# Side-chain swaps in a nanobody against a YdhG-like domain-containing protein

A loop tyrosine stands out at the site studied here on the target, a YdhG-like domain-containing protein from Bacteroidota. The starting nanobody (VHH) gathers side chains from CDR1 and CDR3 around it, while CDR2 covers a neighbouring aromatic patch.

Target sequence: MSTVAFKSIEAYHAQFPQEVKTRLQKLFQILQQELPGAEICFRYNMPTFRYTKNVVHYAAFTAHIGFYPTPKPILFFKNELSTFKTSKGAIQFQHNQPMPWELIKTIVRYRLKQV

Starting nanobody: QVQLVESGGGLVQAGGSLRLSCAASGNISDIKLVGWYRQTPGSQRELVATILVLGGYDAGNTNYVDSVKGRFTISGDNAKNTVYLQMSSLKPEDTAVYYCNLKPLEYLEDDKYNYWGQGTQVTVSS

Every structure and outcome below reflects a model's prediction, not a laboratory measurement. Numbering is sequential along each chain and follows no antibody scheme. Each variant makes one swap in the working design, the best binder up to that point.

## 1. Pro104→Leu

Binder Pro104, in CDR3, only grazes target Tyr44. With leucine there, the binder is predicted to be comparable to the starting design, which is retained.

Leu104 finds no lasting partner. Binder Ile31 loses target Ala90, and binder Asn61 loses its hydrogen bond to the target's Ala60 backbone, apparently at little cost.

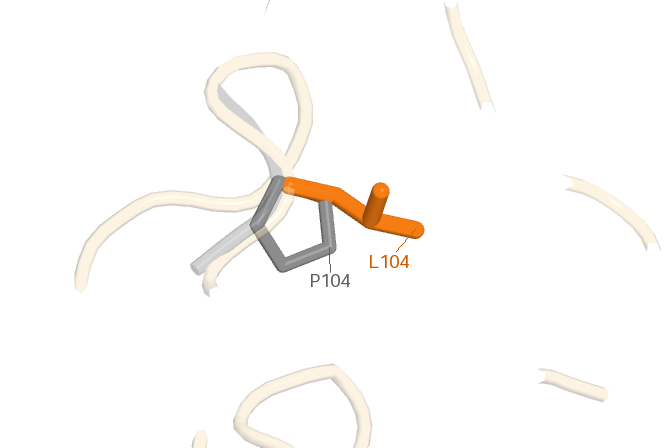
Pro104→Leu, with the old binder laid onto the new pose, the old side chain gray and the new orange; target residues, blue in close-ups, are too distant to appear here. Here and below, any dashes link polar atoms that lie close in one sampled model; the discussion ignores those that don't recur across predictions.

## 2. Leu108→Gly

Binder Leu108, in CDR3, rests against target Tyr44. Given glycine, the model expects improved binding, and this variant becomes the working design.

The pose shifts, leaving Gly108 brushing target Lys53, Asn54, Thr70 and Arg111. The binder's Pro104 backbone now hydrogen-bonds to target Tyr44, and binder Tyr107 settles on target Thr70 and Pro71, although binder Ile31 and Lys103 give up some packing. Glycine's small size and flexibility probably let CDR3 seat its other residues better.

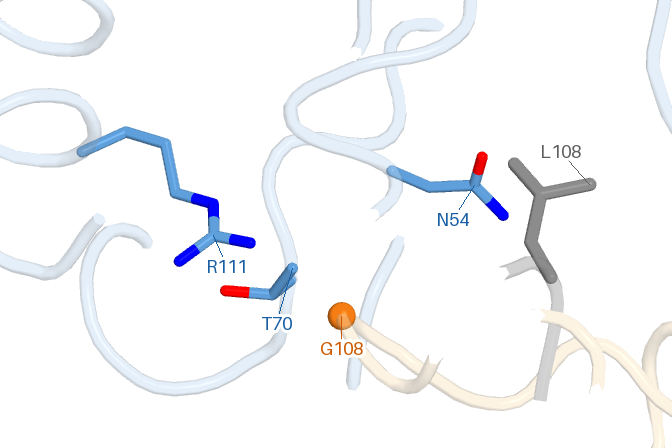
Leu108→Gly, with the old binder laid onto the new pose, beside target Asn54, Thr70 and Arg111.

## 3. Leu52→Met

Binder Leu52, in CDR2, lies against target Met46 and Phe61. If methionine replaces it, binding is predicted to go down.

Met52 keeps target Met46 but trades Phe61 for Tyr44. The longer, unbranched chain may fill the space beside the phenyl ring less well.

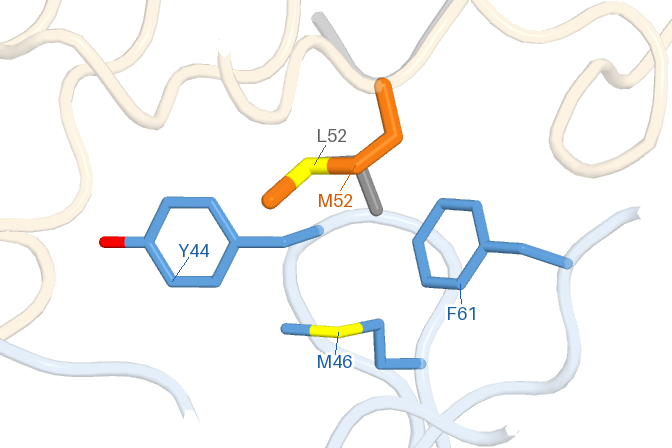
Leu52→Met with target Tyr44, Met46 and Phe61.

## 4. Leu33→Ile

Binder Leu33, in CDR1, contacts target Tyr44 and Asn45. The isoleucine variant is predicted to underperform the working design by a wide margin.

Ile33 touches the same residues, and binder Asp110 even gains a hydrogen bond to target Asn54, so the contacts do not explain the loss. Branching closer to the backbone may fit poorly here.

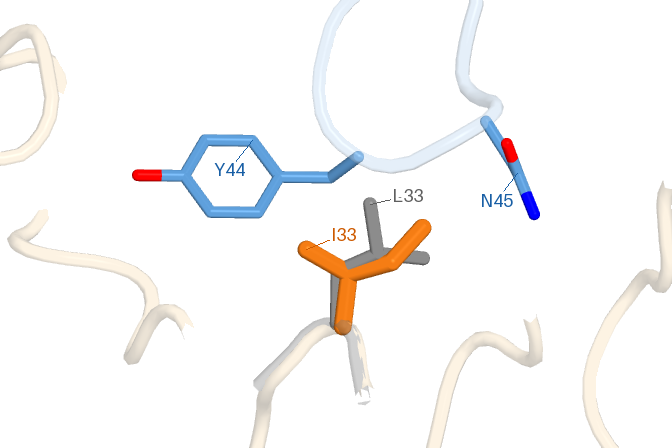
Leu33→Ile with target Tyr44 and Asn45.

## 5. Pro104→Arg

In the working design, binder Pro104 hydrogen-bonds through its backbone to target Tyr44. With arginine, the nanobody is a weaker predicted binder.

That bond disappears, and Arg104 merely skims the tyrosine. Binder Leu54 and Lys103 gain packing on target Tyr68 and Tyr44, respectively, without making up the difference. Proline's ring may help hold the backbone in bonding position.

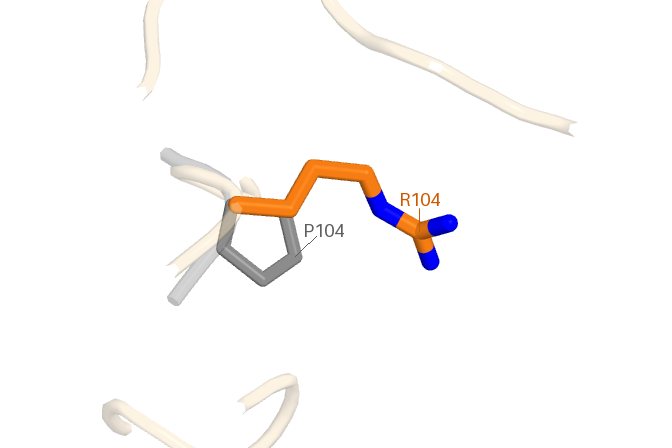
Pro104→Arg, with no target residue near enough to draw.

## 6. Lys103→Leu

Binder Lys103, in CDR3, makes only glancing contact with target Tyr44. Given leucine, the model expects greatly diminished binding.

The variant cannot be placed reliably on the target, so there are no contacts to interpret. The lysine may support the loop's shape in a way its light contact does not reveal.

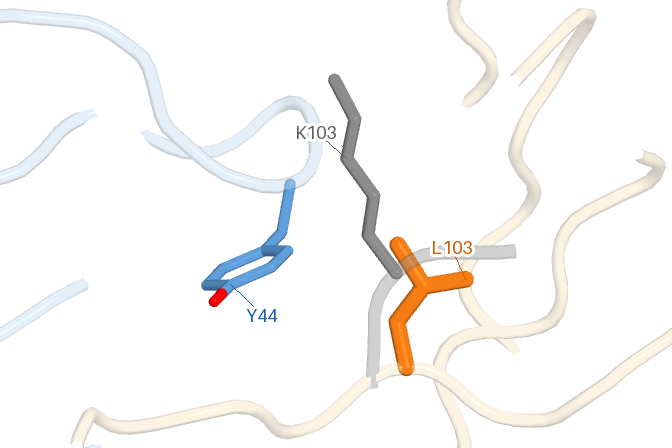
Lys103→Leu with target Tyr44.

## 7. Pro104→Val

Valine replaces binder Pro104, whose backbone bonds to target Tyr44. With this swap, computed binding goes down.

Val104 loses the bond and hardly reaches the tyrosine. Gains elsewhere, including a hydrogen bond from binder Asp30 to target Ser87, fall short. Since valine and arginine fare alike, the loss of proline is a likelier cause than either replacement's chemistry.

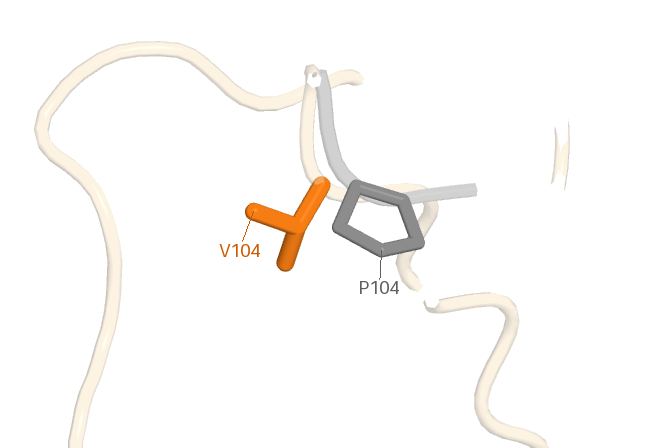
Pro104→Val, with no target residue within drawing range.

## 8. Asp58→Asn

Binder Asp58, in CDR2, sits against target Phe61 and Thr62 and hydrogen-bonds to the threonine's side chain and backbone. The asparagine variant roughly matches the working design in predicted binding and is not carried forward.

Asn58 retains only target Phe61. Meanwhile, binder Asp110 gains packing on target Lys53 and hydrogen bonds to target Asn54, which may offset the loss.

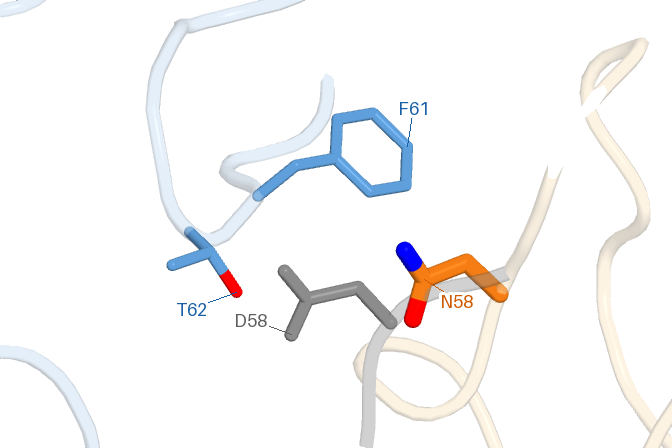
Asp58→Asn with target Phe61 and Thr62.

## 9. Leu52→Ile

Isoleucine replaces binder Leu52, which bridges target Met46 and Phe61. The result is predicted to be a much weaker binder than the working design.

Ile52 touches target Asn45 and Met46 but, like methionine, misses Phe61. Leucine and isoleucine are similar in size and hydrophobicity, so shape probably governs this position.

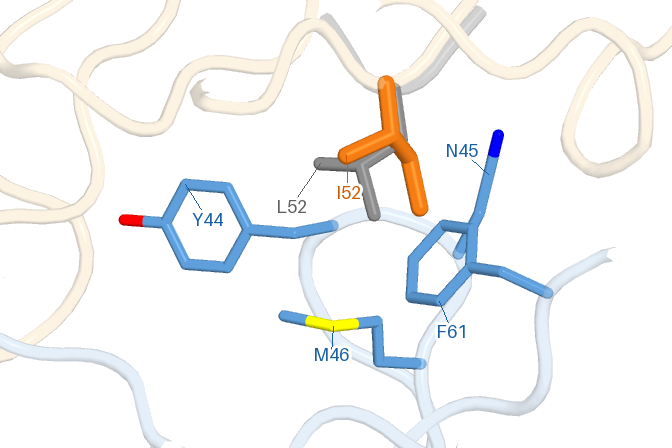
Leu52→Ile with target Tyr44, Asn45, Met46 and Phe61.

## 10. Thr50→Arg

Binder Thr50, in CDR2, hydrogen-bonds to target Asn45. Given arginine, expected binding is sharply diminished.

No dependable pose emerges. A long, charged side chain plausibly cannot fit where threonine makes a short polar link.

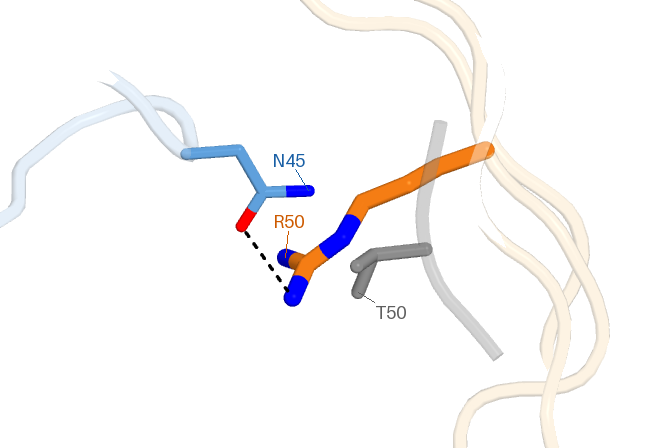
Thr50→Arg with target Asn45.

## 11. Leu54→Asp

Binder Leu54, in CDR2, leans on target Phe61. If aspartate takes its place, predicted binding goes up substantially, and the swap joins Gly108 in the working design.

Asp54 packs against target Phe61 and Tyr68 and hydrogen-bonds to target His64 and Tyr68. Binder Ile31, Lys103 and Leu105 also gain contact with target Ala90, Tyr44 and Tyr68, respectively. This aromatic patch offers hydrogen-bond donors, a histidine NH and a tyrosine hydroxyl, that leucine cannot use. A short carboxylate probably suits it by accepting those bonds while staying against the rings.

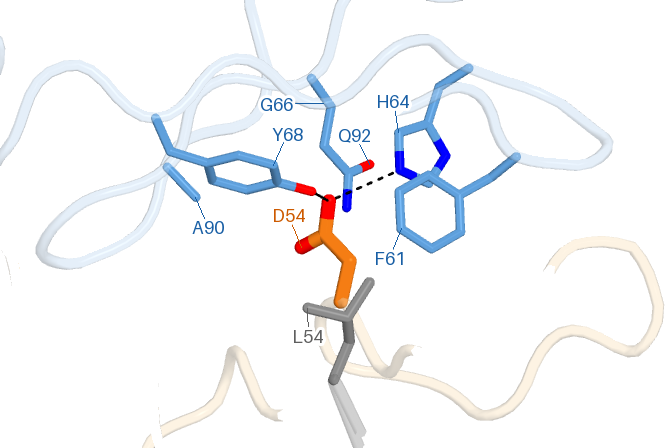
Leu54→Asp with target Phe61, His64, Gly66, Tyr68, Ala90 and Gln92.

## 12. Leu52→Tyr

Tyrosine replaces binder Leu52 at its contact with target Met46 and Phe61. In the prediction, this variant badly underperforms the working design.

The model settles on no trustworthy arrangement. The ring is probably too bulky for a space that already appears selective among smaller hydrophobic side chains.

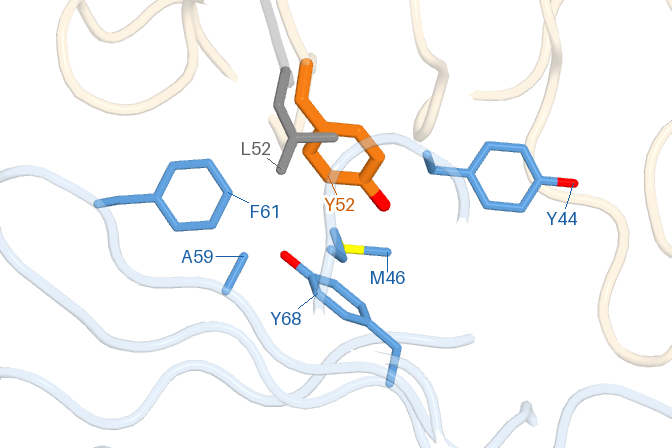
Leu52→Tyr with target Tyr44, Met46, Ala59, Phe61 and Tyr68.

## 13. Leu33→Ala

Binder Leu33 lies against target Tyr44 and Asn45. With alanine, the nanobody is modelled as a far weaker binder.

Ala33 reaches only the tyrosine. Binder Asp54 loses its bond to target His64, and binder Ile31 and Leu105 lose packing, though CDR3 forms some new contacts. Together with the isoleucine variant, this suggests that both the reach and the shape of leucine help seat the nanobody.

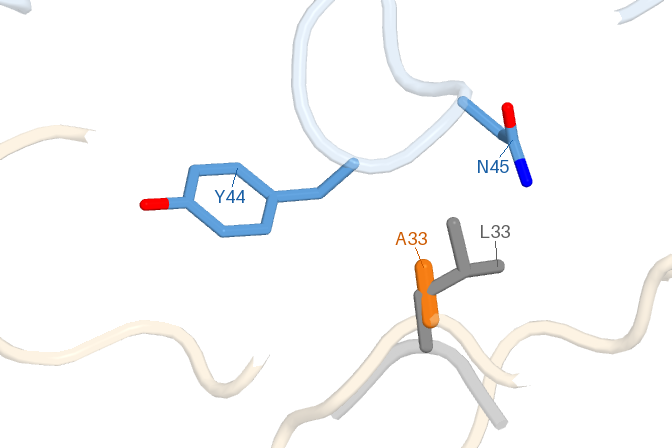
Leu33→Ala with target Tyr44 and Asn45.

## 14. Asp54→Met

Binder Asp54 touches target Phe61 and Tyr68 and hydrogen-bonds to target His64 and Tyr68. Given methionine, the model expects diminished binding.

Met54 spreads over target Met46, Phe61, Gly66 and Ala90, and binder Asp30 bonds to target Ser87, but the bonds to the histidine and tyrosine are gone. As with leucine, hydrophobic packing seems worth less here than matched polar contacts.

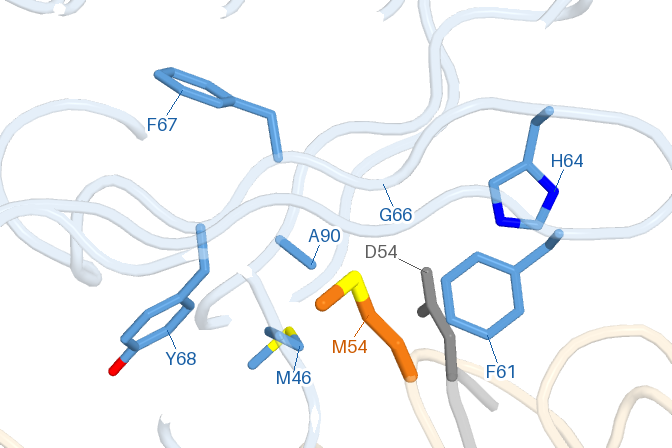
Asp54→Met with target residues including Met46, Phe61, His64, Tyr68 and Ala90.

## 15. Asp111→Trp

Binder Asp111, in CDR3, forms a salt bridge with target Arg43, hydrogen-bonds to target Tyr44 and Asn54, and rests against that tyrosine. If tryptophan is swapped in, binding is predicted to fall.

Trp111 contacts target Thr3 and Tyr44 but makes none of those polar links. Binder Asp110 takes over the salt bridge, which suggests that charge pairing alone does not replace the lost network.

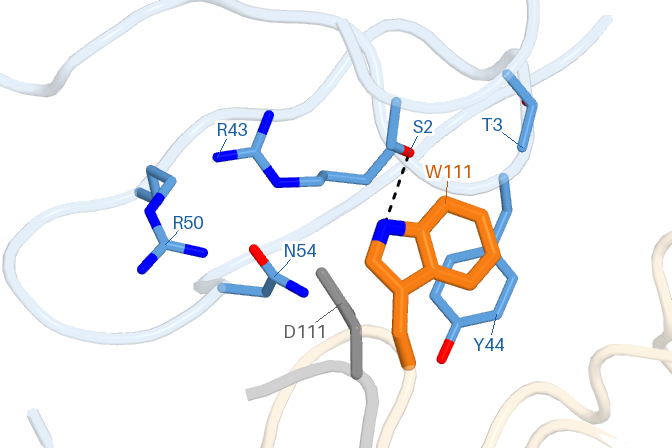
Asp111→Trp with target Ser2, Thr3, Arg43, Tyr44, Arg50 and Asn54.

## 16. Asp58→Ser

Binder Asp58 contacts target Phe61 and hydrogen-bonds to target Thr62. The serine variant is predicted to underperform the working design.

Ser58 keeps only the phenylalanine contact, while the binder's framework Asn61 leaves that ring and bonds to target Tyr12. Asparagine also gave up target Thr62, in an earlier working design, without a net penalty. The difference may lie in serine's smaller size or in the absence of compensating CDR3 contacts.

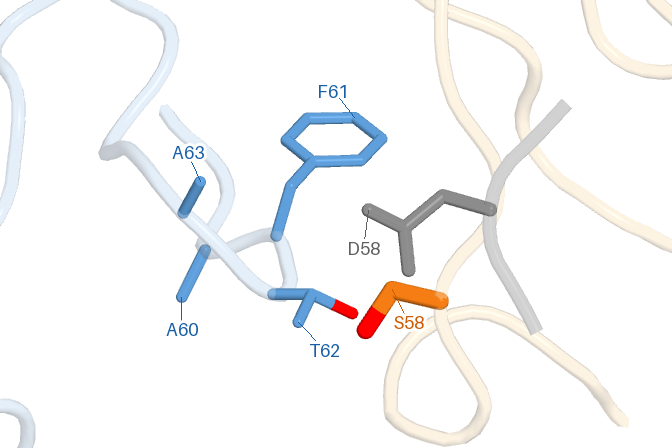
Asp58→Ser with target Ala60, Phe61, Thr62 and Ala63.

## 17. Lys103→Leu

This swap recurs with binder Asp54 in place and Lys103 now lying against target Tyr44. The variant is again a much weaker predicted binder.

Leu103 still touches the tyrosine, but the pose shifts. Binder Ile31 leaves target Tyr68 and Ala90, and binder Leu33 leaves target Asn45. Both tests are consistent with lysine helping to position the binding loops.

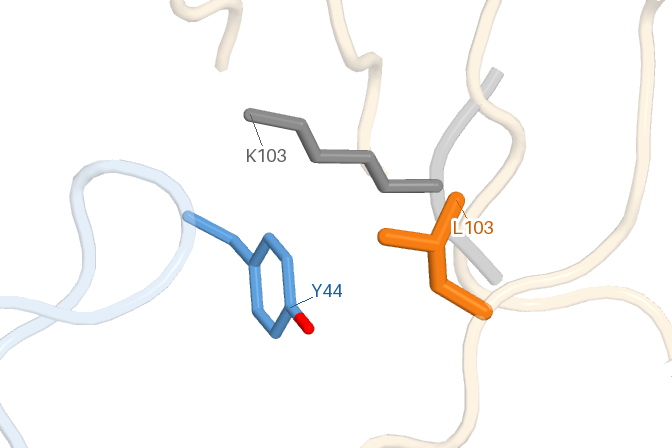
Lys103→Leu beside target Tyr44.

## 18. Pro104→Asp

Binder Pro104 still bonds through its backbone to target Tyr44. Given aspartate, the model expects essentially unaltered binding, so the working design keeps proline.

Asp104 has no stable target contact, and binder Leu105 and Tyr107 lose some packing. However, binder Glu106 gains hydrogen bonds to target Ser87 and the Gly89 backbone, and binder Asp54 packs against target His64. These gains may supply compensation that the arginine and valine variants lack, although those arise from an earlier working design.

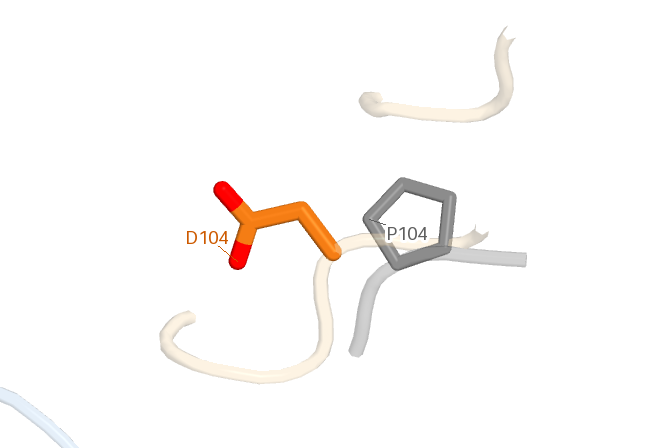
Pro104→Asp, with no target residue close enough to show.

## The final design and what the target favors

The best design overall is variant 11, which carries Leu108→Gly and Leu54→Asp. It is predicted to bind far better than the starting nanobody, and its interface is modelled with confidence.

Final nanobody: QVQLVESGGGLVQAGGSLRLSCAASGNISDIKLVGWYRQTPGSQRELVATILVDGGYDAGNTNYVDSVKGRFTISGDNAKNTVYLQMSSLKPEDTAVYYCNLKPLEYGEDDKYNYWGQGTQVTVSS

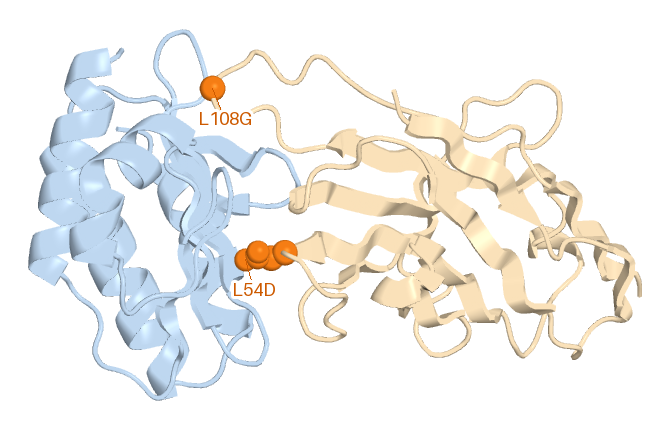
The final complex, with the target pale blue, the binder pale orange and the side chains that differ from the start as orange spheres.

At the target's aromatic patch, the predictions favor a short hydrogen-bond acceptor. Aspartate at binder position 54 engages target His64 and Tyr68 and is preferred to leucine or methionine. Beside target Phe61 and Thr62, binder position 58 takes aspartate or asparagine, while serine costs predicted binding.

Along the target's Tyr44 to Met46 stretch, they favor an exact fit. Binder positions 33 and 52 each call for leucine, the latter also reaching target Phe61, and the small, polar Thr50 suits target Asn45. In the binder's CDR3, they favor glycine over leucine at 108, lysine at 103, and aspartate at 111 facing target Arg43, Tyr44 and Asn54. No tested replacement improves on binder Pro104, although some match it.

The swaps with the largest predicted costs are those that reshape or resize binder Leu33 or Leu52, put arginine at 50, or put leucine at 103. Trading the hydrogen-bonding aspartates at 54 and 111 for hydrophobic bulk is also best avoided, despite the site's many aromatic rings.